# Editing a minibinder against an archaeal AsnC family transcriptional regulator

The target was an AsnC family transcriptional regulator from Archaea, possibly a single domain of it. All structures and binding outcomes here were computed, not measured.

Target sequence: MDDIDKKIVFLLIKNARLSLQDIADKIGVSKATVGNRLKNLEKNAIIDYKARVDFNLFSMDDVIVGLDIMPEKYIDAIEKISRLEFVIELYLTSGDHVAIARIISDKNEVQDKIAMIGRIDGVRKIYPAFVQKIVK

Starting binder, 72 residues: MRRRLSPFELLLHYFDNLARRYPGYAELVRAGRREFKERLRRIDDSDSPAFRRLVRETVDYLKRLVDYLEAQ

Predicted starting complex, target first:
């Protein structure tokens, strides 16, 4: 990964619908160069492309959940959490939480889904933060 | 898309979490991390009994380390 690759990814995290030509113009390289770099980035570095959605408009909750997990159950708990369909993102983190999950749920199911995570063996505490508004 | 980490990589991330969570003990935590990571380098096969033993020993160490840190 070099400076050109970095510039491409930072443009895409701001707007993933940029054309190859748009990217090329912005960073000052050929369209062919961008195309070749992007092919490799999509194989090796870009995890996926996702829409950012205001789920309140769909009567759904977007919840960022901090997790405190006992070390003796950590491996198993992470595996179990990763298999939950409503967990759309899962991060291993340093700091106050050993992992952070992002869940999307209908409002009438969200408390049950949070409770399901909390009942996983080894999960000591959960810290749900409900997204009320996306400012940026 | 799901990304699977090996059991040992997960445990190394747990050490990294503890080092940040307990900055006054970060060197103690990092010393343990280095010890177990070096022991991993001597194991060629992640399906071996030696690898499974190392994972178990690392979990036991982390459990004791967490107990110690939480008591401070």
């Amino acid at each position: 990964m070099d400076d050109i690759d970095k510039k491409i990814v930072f443009l895409l995290i701001k707007n993933a619908r940029l054309s190859l030509q748009d990217i090329a113009d912005k960073i000052g390289v050929s369209k062919a160069t961008v195309g070749n770099r992007l092919k490799n980035l999509e194989k090796n570095a870009i995890i996926d492309y996702k829409a950012r959605v205001d789920f309140n408009l769909f009567s759904m909750d977007d919840v960022i959940v901090g997790l405190d997990i006992m070390p003796e159950k950590y491996i198993d708990a992470i595996e179990k959490i990763s298999r939950l369909e409503f967990v759309i993102e899962l991060y291993l983190t340093s700091g106050d939480h050993v992992a952070i999950a992002r869940i999307i749920s209908d409002k009438n199911e969200v408390q049950d889904k949070i409770a399901m995570i909390g009942r996983i063996d080894g999960v000591r505490k959960i810290y749900p933060a409900f997204v009320q508004k996306i400012v940026k | 898309m799901r990304r699977r980490l090996s059991p040992f990589e997960l445990l190394l991330h747990y050490f990294d979490n503890l080092a940040r969570r307990y900055p006054g003990y970060a060197e103690l935590v990092r010393a343990g991390r280095r010890e177990f990571k070096e022991r991993l380098r001597r194991i060629d096969d992640s399906d071996s009994p030696a690898f499974r033993r190392l994972v178990r020993e690392t979990v036991d160490y982390l459990k004791r380390l967490v107990d110690y840190l939480e008591a401070q």

The starting design laid helix 1 across target Tyr74, Ile75, Leu92 and Val98 and alongside the target loop from Thr93 to His97. Binder helix 3 rested against target Pro71 and Glu72. Salt bridges joined binder Arg4 to target Glu79 and binder Glu70 to target Arg124. Each candidate was made from the best design so far, initially this one.

Candidate 1 was p.Leu5Glu/p.Val59Leu. Binder Leu5 had rested on target Leu92, and binder Val59 on target Glu72. When these edits went in, predicted affinity fell sharply, and they were dropped. No reliable bound arrangement emerged. A charge beside a hydrophobic leucine may have been costly, as may extra bulk on helix 3.

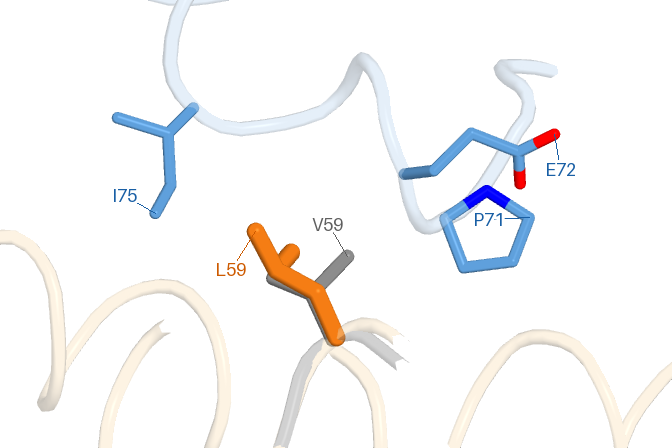
Binder edit p.Val59Leu is shown with the old side chain gray, the new one orange, and target Pro71, Glu72 and Ile75 blue. Here and below, any dashes link polar atoms that lie close in one sampled model; a bond that most other predictions lack is treated as absent in the text.

Candidate 2 was p.Arg21Tyr/p.Glu70Asp. Binder Arg21 had sat near the like charge of target Arg124, the salt-bridge partner of binder Glu70. With these edits, the binder was predicted to bind far less tightly. Its placement became uncertain. Aspartate keeps glutamate's charge but is one carbon shorter, so the bridge may have been out of reach.

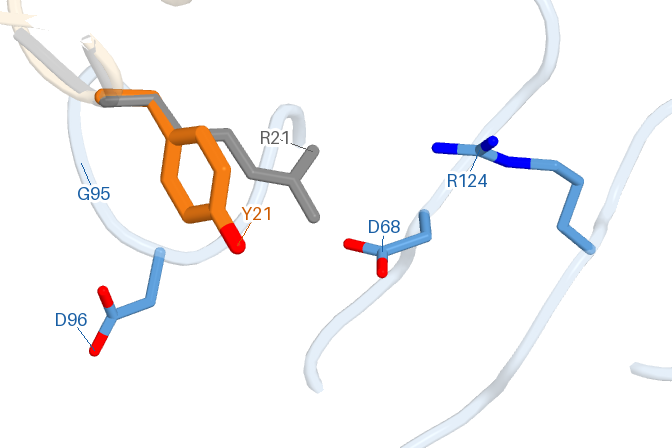
Binder edit p.Arg21Tyr is shown with target Asp68, Gly95, Asp96 and Arg124.

Candidate 3 was p.Leu10Met/p.Asn17Gln. Binder Leu10 had touched target Tyr74, Ile75 and Leu92, while binder Asn17 had hydrogen-bonded to the backbone of target Thr93, Gly95 and His97. Predicted binding after these edits deteriorated. Methionine additionally reached target Ile78, but glutamine lost those hydrogen bonds. Such bonds need precise geometry, and the longer side chain probably misplaced its amide.

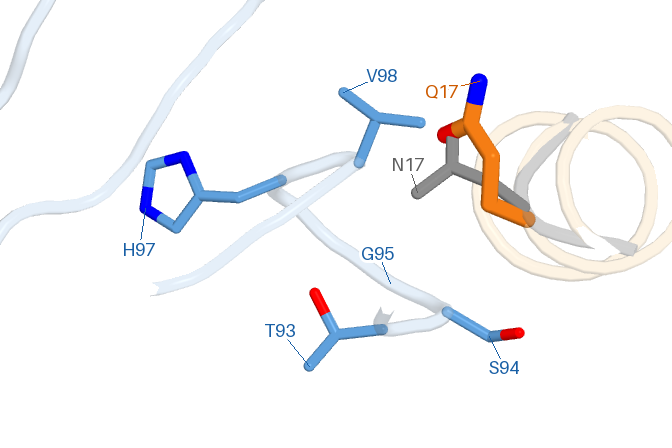
Binder edit p.Asn17Gln is shown with target Thr93, Ser94, Gly95, His97 and Val98.

Candidate 4 was p.Arg20Ser/p.Arg21Tyr. Binder Arg20 had lain against target Ser94 and Gly95, and binder Arg21 near target Arg124. The model indicated essentially unaltered binding, and neither edit was kept. Serine still touched target Ser94 and hydrogen-bonded to the backbone of target Gly95, while tyrosine met target Asp96. Tolerance of tyrosine here pointed toward p.Glu70Asp as the trouble in candidate 2, without proving it.

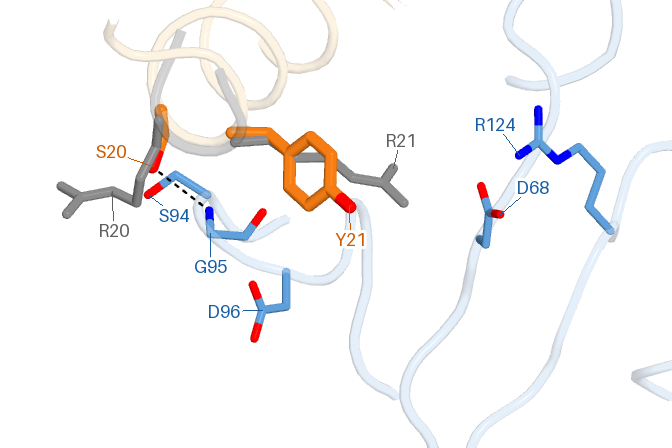
Binder edits p.Arg20Ser/p.Arg21Tyr are shown with target Ser94, Gly95, Asp96 and Arg124.

Candidate 5 was p.Pro7Ile/p.Arg21Asp. Binder Pro7 had touched target Ile75, and binder Arg21 had neighboured target Arg124. When these edits went in, predicted affinity fell steeply. The model offered no dependable complex. Although an acid might seem to suit target Arg124, the nearby target Asp68 and Asp96 could have repelled it. Losing proline may also have mattered.

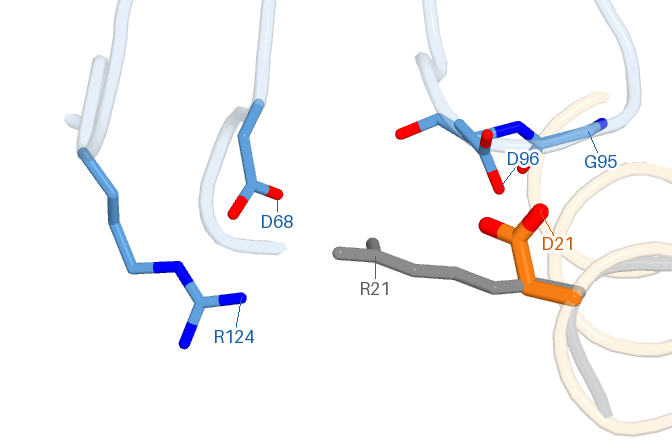
Binder edit p.Arg21Asp is overlaid on the earlier design's pose, with target Asp68, Gly95, Asp96 and Arg124.

Candidate 6 was p.Pro7Val/p.Asp16Ser. Binder Pro7 had sat on target Ile75, while binder Asp16 had only grazed target Ser94. With these edits, the modelled binder appeared to bind less tightly. Both replacements made much the same contacts as before, leaving the decline unexplained.

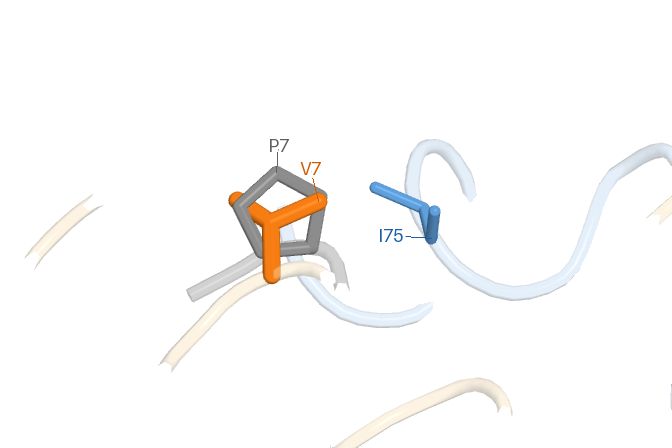
Binder edit p.Pro7Val is shown with target Ile75.

Candidate 7 was p.Pro7Glu/p.Tyr14His. Binder Pro7 had touched target Ile75. Binder Tyr14 had nestled among target Met70, Pro71, Tyr74 and Val98 and hydrogen-bonded to the backbone of target Ile69. Predicted binding after these edits deteriorated greatly, with no clear docking position. Histidine was probably too short to replace tyrosine, and glutamate may have suited the hydrophobic isoleucine poorly.

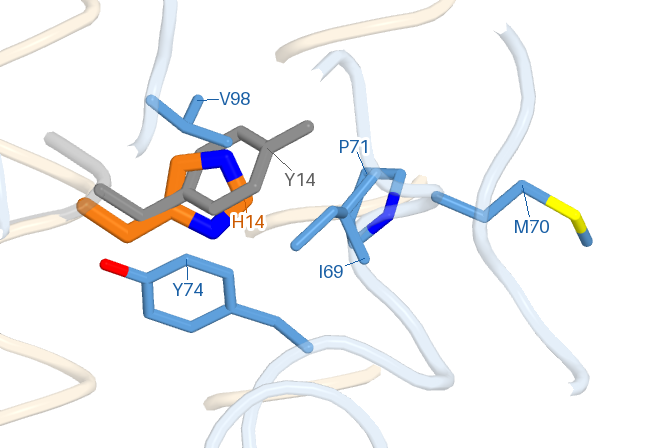
Binder edit p.Tyr14His is shown with target Ile69, Met70, Pro71, Tyr74 and Val98.

Candidate 8 was p.Arg2Glu/p.Tyr14Met. Binder Arg2, in a loop, had made no lasting contact, whereas binder Tyr14 had reached past target Tyr74 to the backbone of target Ile69. The model indicated severely impaired binding and could not place the binder reliably. Methionine has neither ring nor hydroxyl, making the loss of tyrosine the likelier cause, though it was not tested alone.

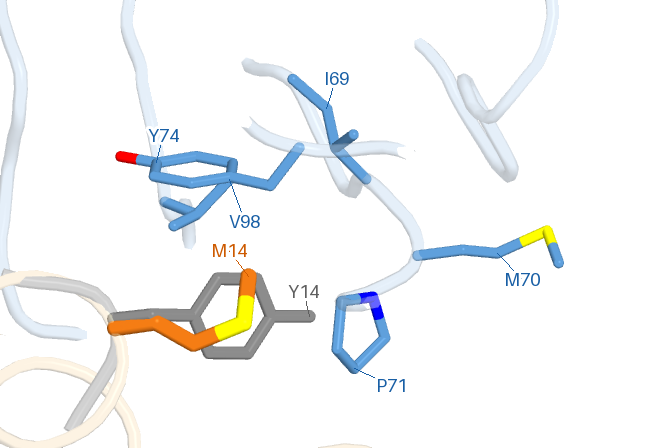
Binder edit p.Tyr14Met is shown with target Ile69, Met70, Pro71, Tyr74 and Val98.

Candidate 9 was p.Leu11Gln/p.Arg20Glu. Binder Leu11 had leaned on target Ile75, and binder Arg20 on target Ser94 and Gly95. When these edits went in, predicted affinity fell. Glutamine still met target Ile75, but glutamate touched only target Ser94. A polar amide on a hydrophobic surface and reduced coverage of the loop were both plausible costs.

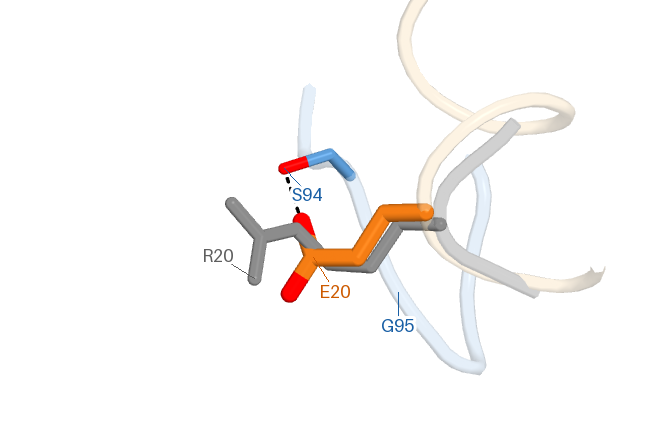
Binder edit p.Arg20Glu is shown with target Ser94 and Gly95.

Candidate 10 was p.Leu11Met/p.Val55Ala. Binder Leu11 had pressed against target Ile75, which binder Val55 in helix 3 had only brushed. With these edits, the binder was predicted to bind less tightly. Methionine kept the contact, while alanine had no consistent partner on the target. Packing around that isoleucine, or between the binder's helices, may have loosened.

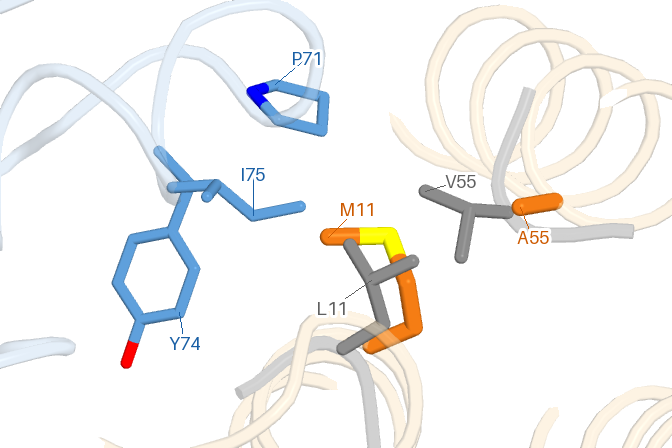
Binder edits p.Leu11Met/p.Val55Ala are shown with target Pro71, Tyr74 and Ile75.

Candidate 11 was p.Arg21Glu/p.Glu70Asp. Binder Arg21 had lain near target Arg124, with which binder Glu70 had paired. Computed binding after these edits deteriorated markedly, and no trustworthy complex emerged. The shortened acid may have missed its bridge, while the new glutamate risked repulsion from target Asp68 and Asp96.

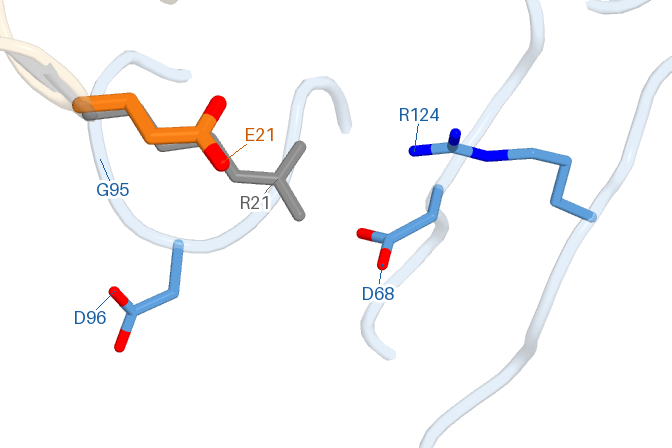
Binder edit p.Arg21Glu is shown with target Asp68, Gly95, Asp96 and Arg124.

Candidate 12 was p.Arg21Phe/p.Leu62Gln. Binder Arg21 had been close to target Arg124, and binder Leu62 had lightly touched target Pro71. The model indicated greatly impaired binding, with the binder's position unresolved. Since candidate 4 had tolerated an aromatic ring at binder position 21, suspicion fell more on glutamine, which may have disturbed hydrophobic packing around helix 3.

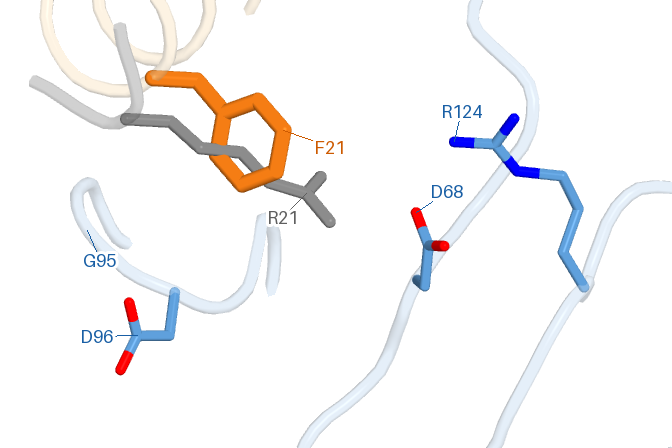
Binder edit p.Arg21Phe is shown with target Asp68, Gly95, Asp96 and Arg124.

Candidate 13 was p.Arg2Pro/p.Leu10Phe. Binder Arg2 had lacked a regular target partner, and binder Leu10 had touched target Tyr74, Ile75 and Leu92. When these edits went in, predicted affinity fell, leaving the start as the best design so far. Proline reached target Ser82 and phenylalanine added target Ile78, but binder Leu5 left target Leu92. The added contacts may have come at the expense of overall fit.

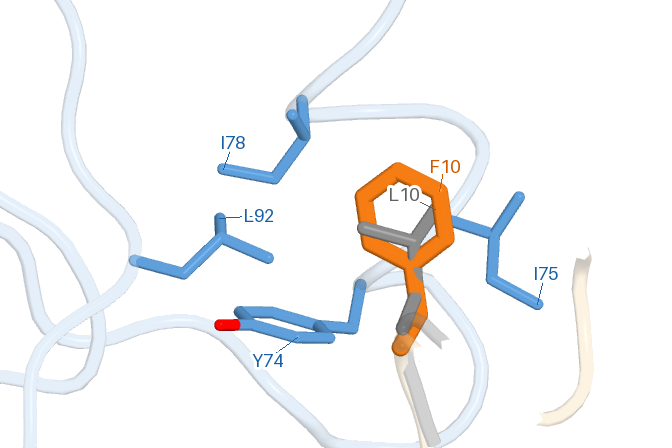
Binder edit p.Leu10Phe is shown with target Tyr74, Ile75, Ile78 and Leu92.

Candidate 14 was p.Asp16Asn/p.Asn17His. Binder Asp16 had skimmed target Ser94, and binder Asn17 had hydrogen-bonded to the backbone of target Thr93, Gly95 and His97. With these edits, the binder was predicted to bind far more tightly, and both were carried forward. Histidine lay against target Ser94, His97 and Val98, hydrogen-bonded to the backbone of target Gly95 and His97, and made a backbone hydrogen bond with target Ser94. Binder Arg21 left target Arg124 and met target Gly95, while binder Asn16 remained peripheral. The ring probably fitted the loop better while preserving polar contacts, though removing the neighbouring negative charge may also have helped.

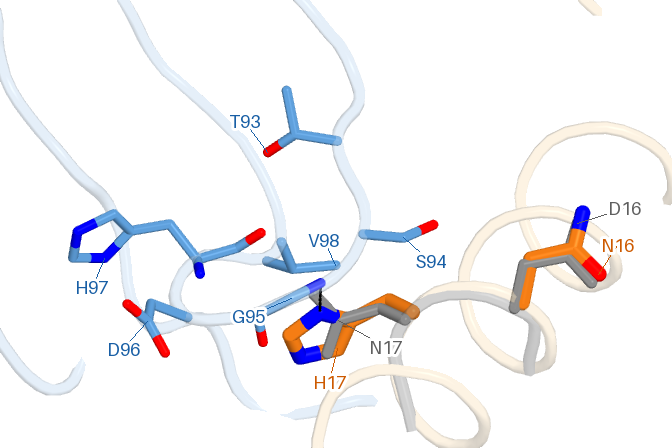
Binder edits p.Asp16Asn/p.Asn17His are shown with target Thr93 through Val98.

Candidate 15 was p.His17Leu/p.Leu62Thr. In the new best design so far, binder His17 had hydrogen-bonded to the target loop, and binder Leu62 had rested on target Pro71. Predicted binding after these edits deteriorated severely, without a convincing bound arrangement. Leucine's side chain cannot hydrogen-bond, which probably weakened the hold on the loop. The smaller, polar threonine may have added to the loss.

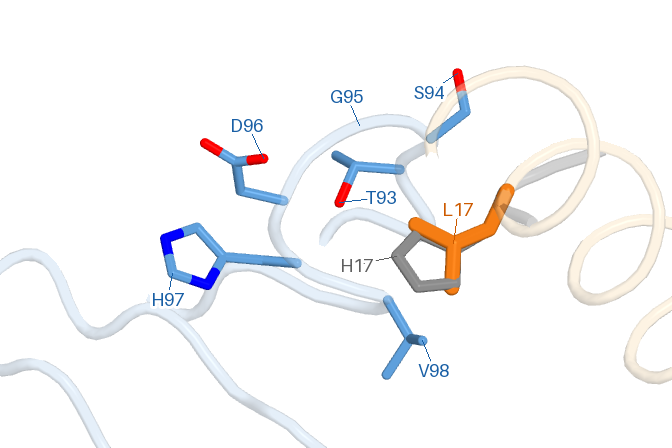
Binder edit p.His17Leu is shown with target Thr93 through Val98.

Candidate 16 was p.His17Asn/p.Lys63Asn. Binder His17 had lain against target Ser94, His97 and Val98, and binder Lys63 against target Glu72. The model indicated strongly impaired binding. Binder Asn17 recovered its original hydrogen bonds but lacked the ring's packing against target His97, while binder Asn63 touched target Pro71 and Glu72. This supported a role for histidine's shape, although the second edit prevented a clean comparison.

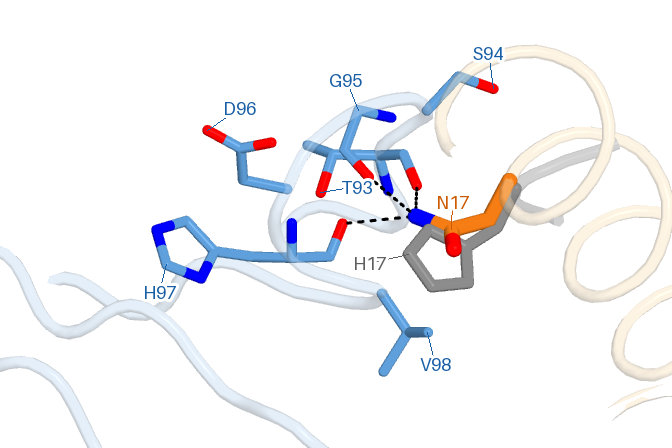
Binder edit p.His17Asn is shown with target Thr93 through Val98.

Candidate 17 was p.Arg20Gln/p.Arg21Ile. Both binder arginines had touched target Gly95, with Arg20 also reaching target Ser94. When these edits went in, predicted affinity fell sharply. The replacements kept those contacts, but binder His17 lost its packing against target Ser94. That hardly explained so large a drop, and losing positive charge near target Asp96 may have contributed.

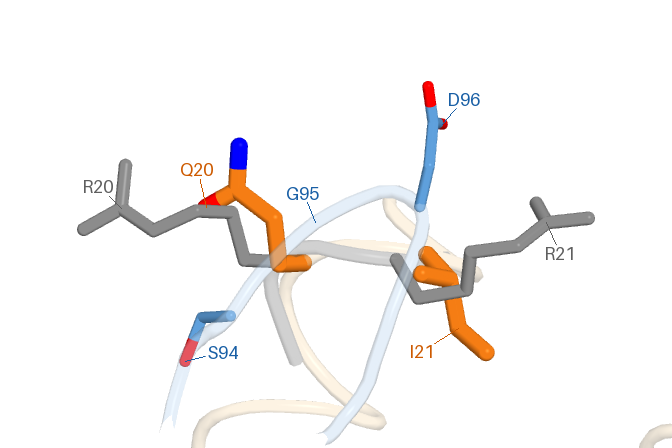
Binder edits p.Arg20Gln/p.Arg21Ile are shown with target Ser94, Gly95 and Asp96.

Candidate 18 was p.His13Tyr/p.Lys63Ala. Binder His13 had rested on target Leu92, and binder Lys63 on target Glu72. With these edits, the binder was predicted to bind more tightly, and both were kept. Each replacement retained its partner. Binder Arg20 gained a hydrogen bond to target Ser94 as binder His17 lost its backbone bond there, and binder Tyr14 lost contact with target Met70. The larger ring of binder Tyr13 may have covered the leucine better, but its effect could not be separated from alanine's.

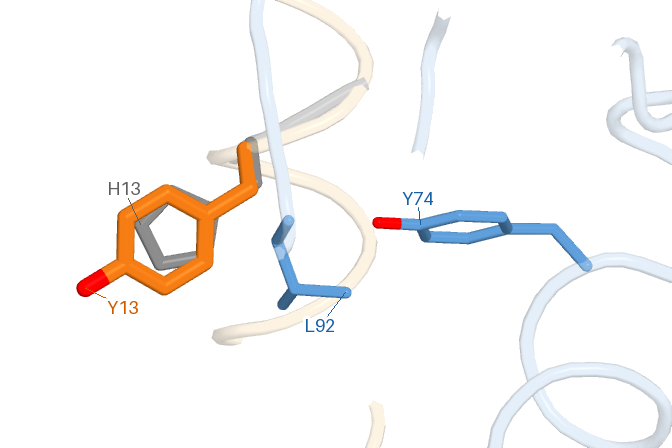
Binder edit p.His13Tyr is shown with target Tyr74 and Leu92.

The best design overall was candidate 18, carrying p.His13Tyr/p.Asp16Asn/p.Asn17His/p.Lys63Ala. Its predicted binding was far better than the starting design's, and its interface was modelled with confidence.

Final sequence: MRRRLSPFELLLYYFNHLARRYPGYAELVRAGRREFKERLRRIDDSDSPAFRRLVRETVDYLARLVDYLEAQ

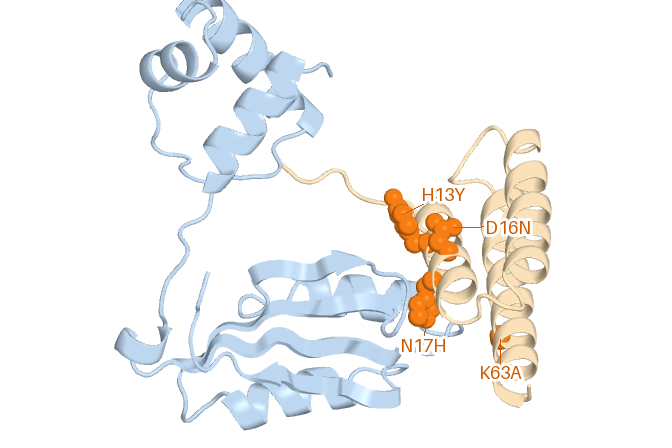
The final complex is shown with the target pale blue, the binder pale orange, and side chains that differ from the start as orange spheres.

Against this target, the predictions favored a helix 1 that combined hydrophobic packing with hydrogen bonds to the target backbone. Binder Pro7, Leu10 and Leu11 covered target Ile75, and binder Tyr13 covered target Leu92. Binder Tyr14 supplied a ring for target Pro71, Tyr74 and Val98 and a hydrogen bond to target Ile69. At the target loop around Ser94 and Gly95, the preferred combination was binder His17, a ring able to hydrogen-bond, with neutral Asn16 and the long, positive Arg20 and Arg21. On binder helix 3, nonpolar Val59, Leu62, Ala63 and Val66 lay against target Pro71 and Glu72, while binder Arg4 and Glu70 kept the salt bridges.

Because edits came in pairs, the cautions remained inferences. In the binder, the predictions argued against replacing Pro7, Tyr14 or His17, enlarging Leu10, shortening Glu70, making Leu5, Leu11 or Leu62 polar, and placing acids at positions 20 or 21. They favored side chains matched in length and chemistry to their surroundings over those that merely touched more of the target.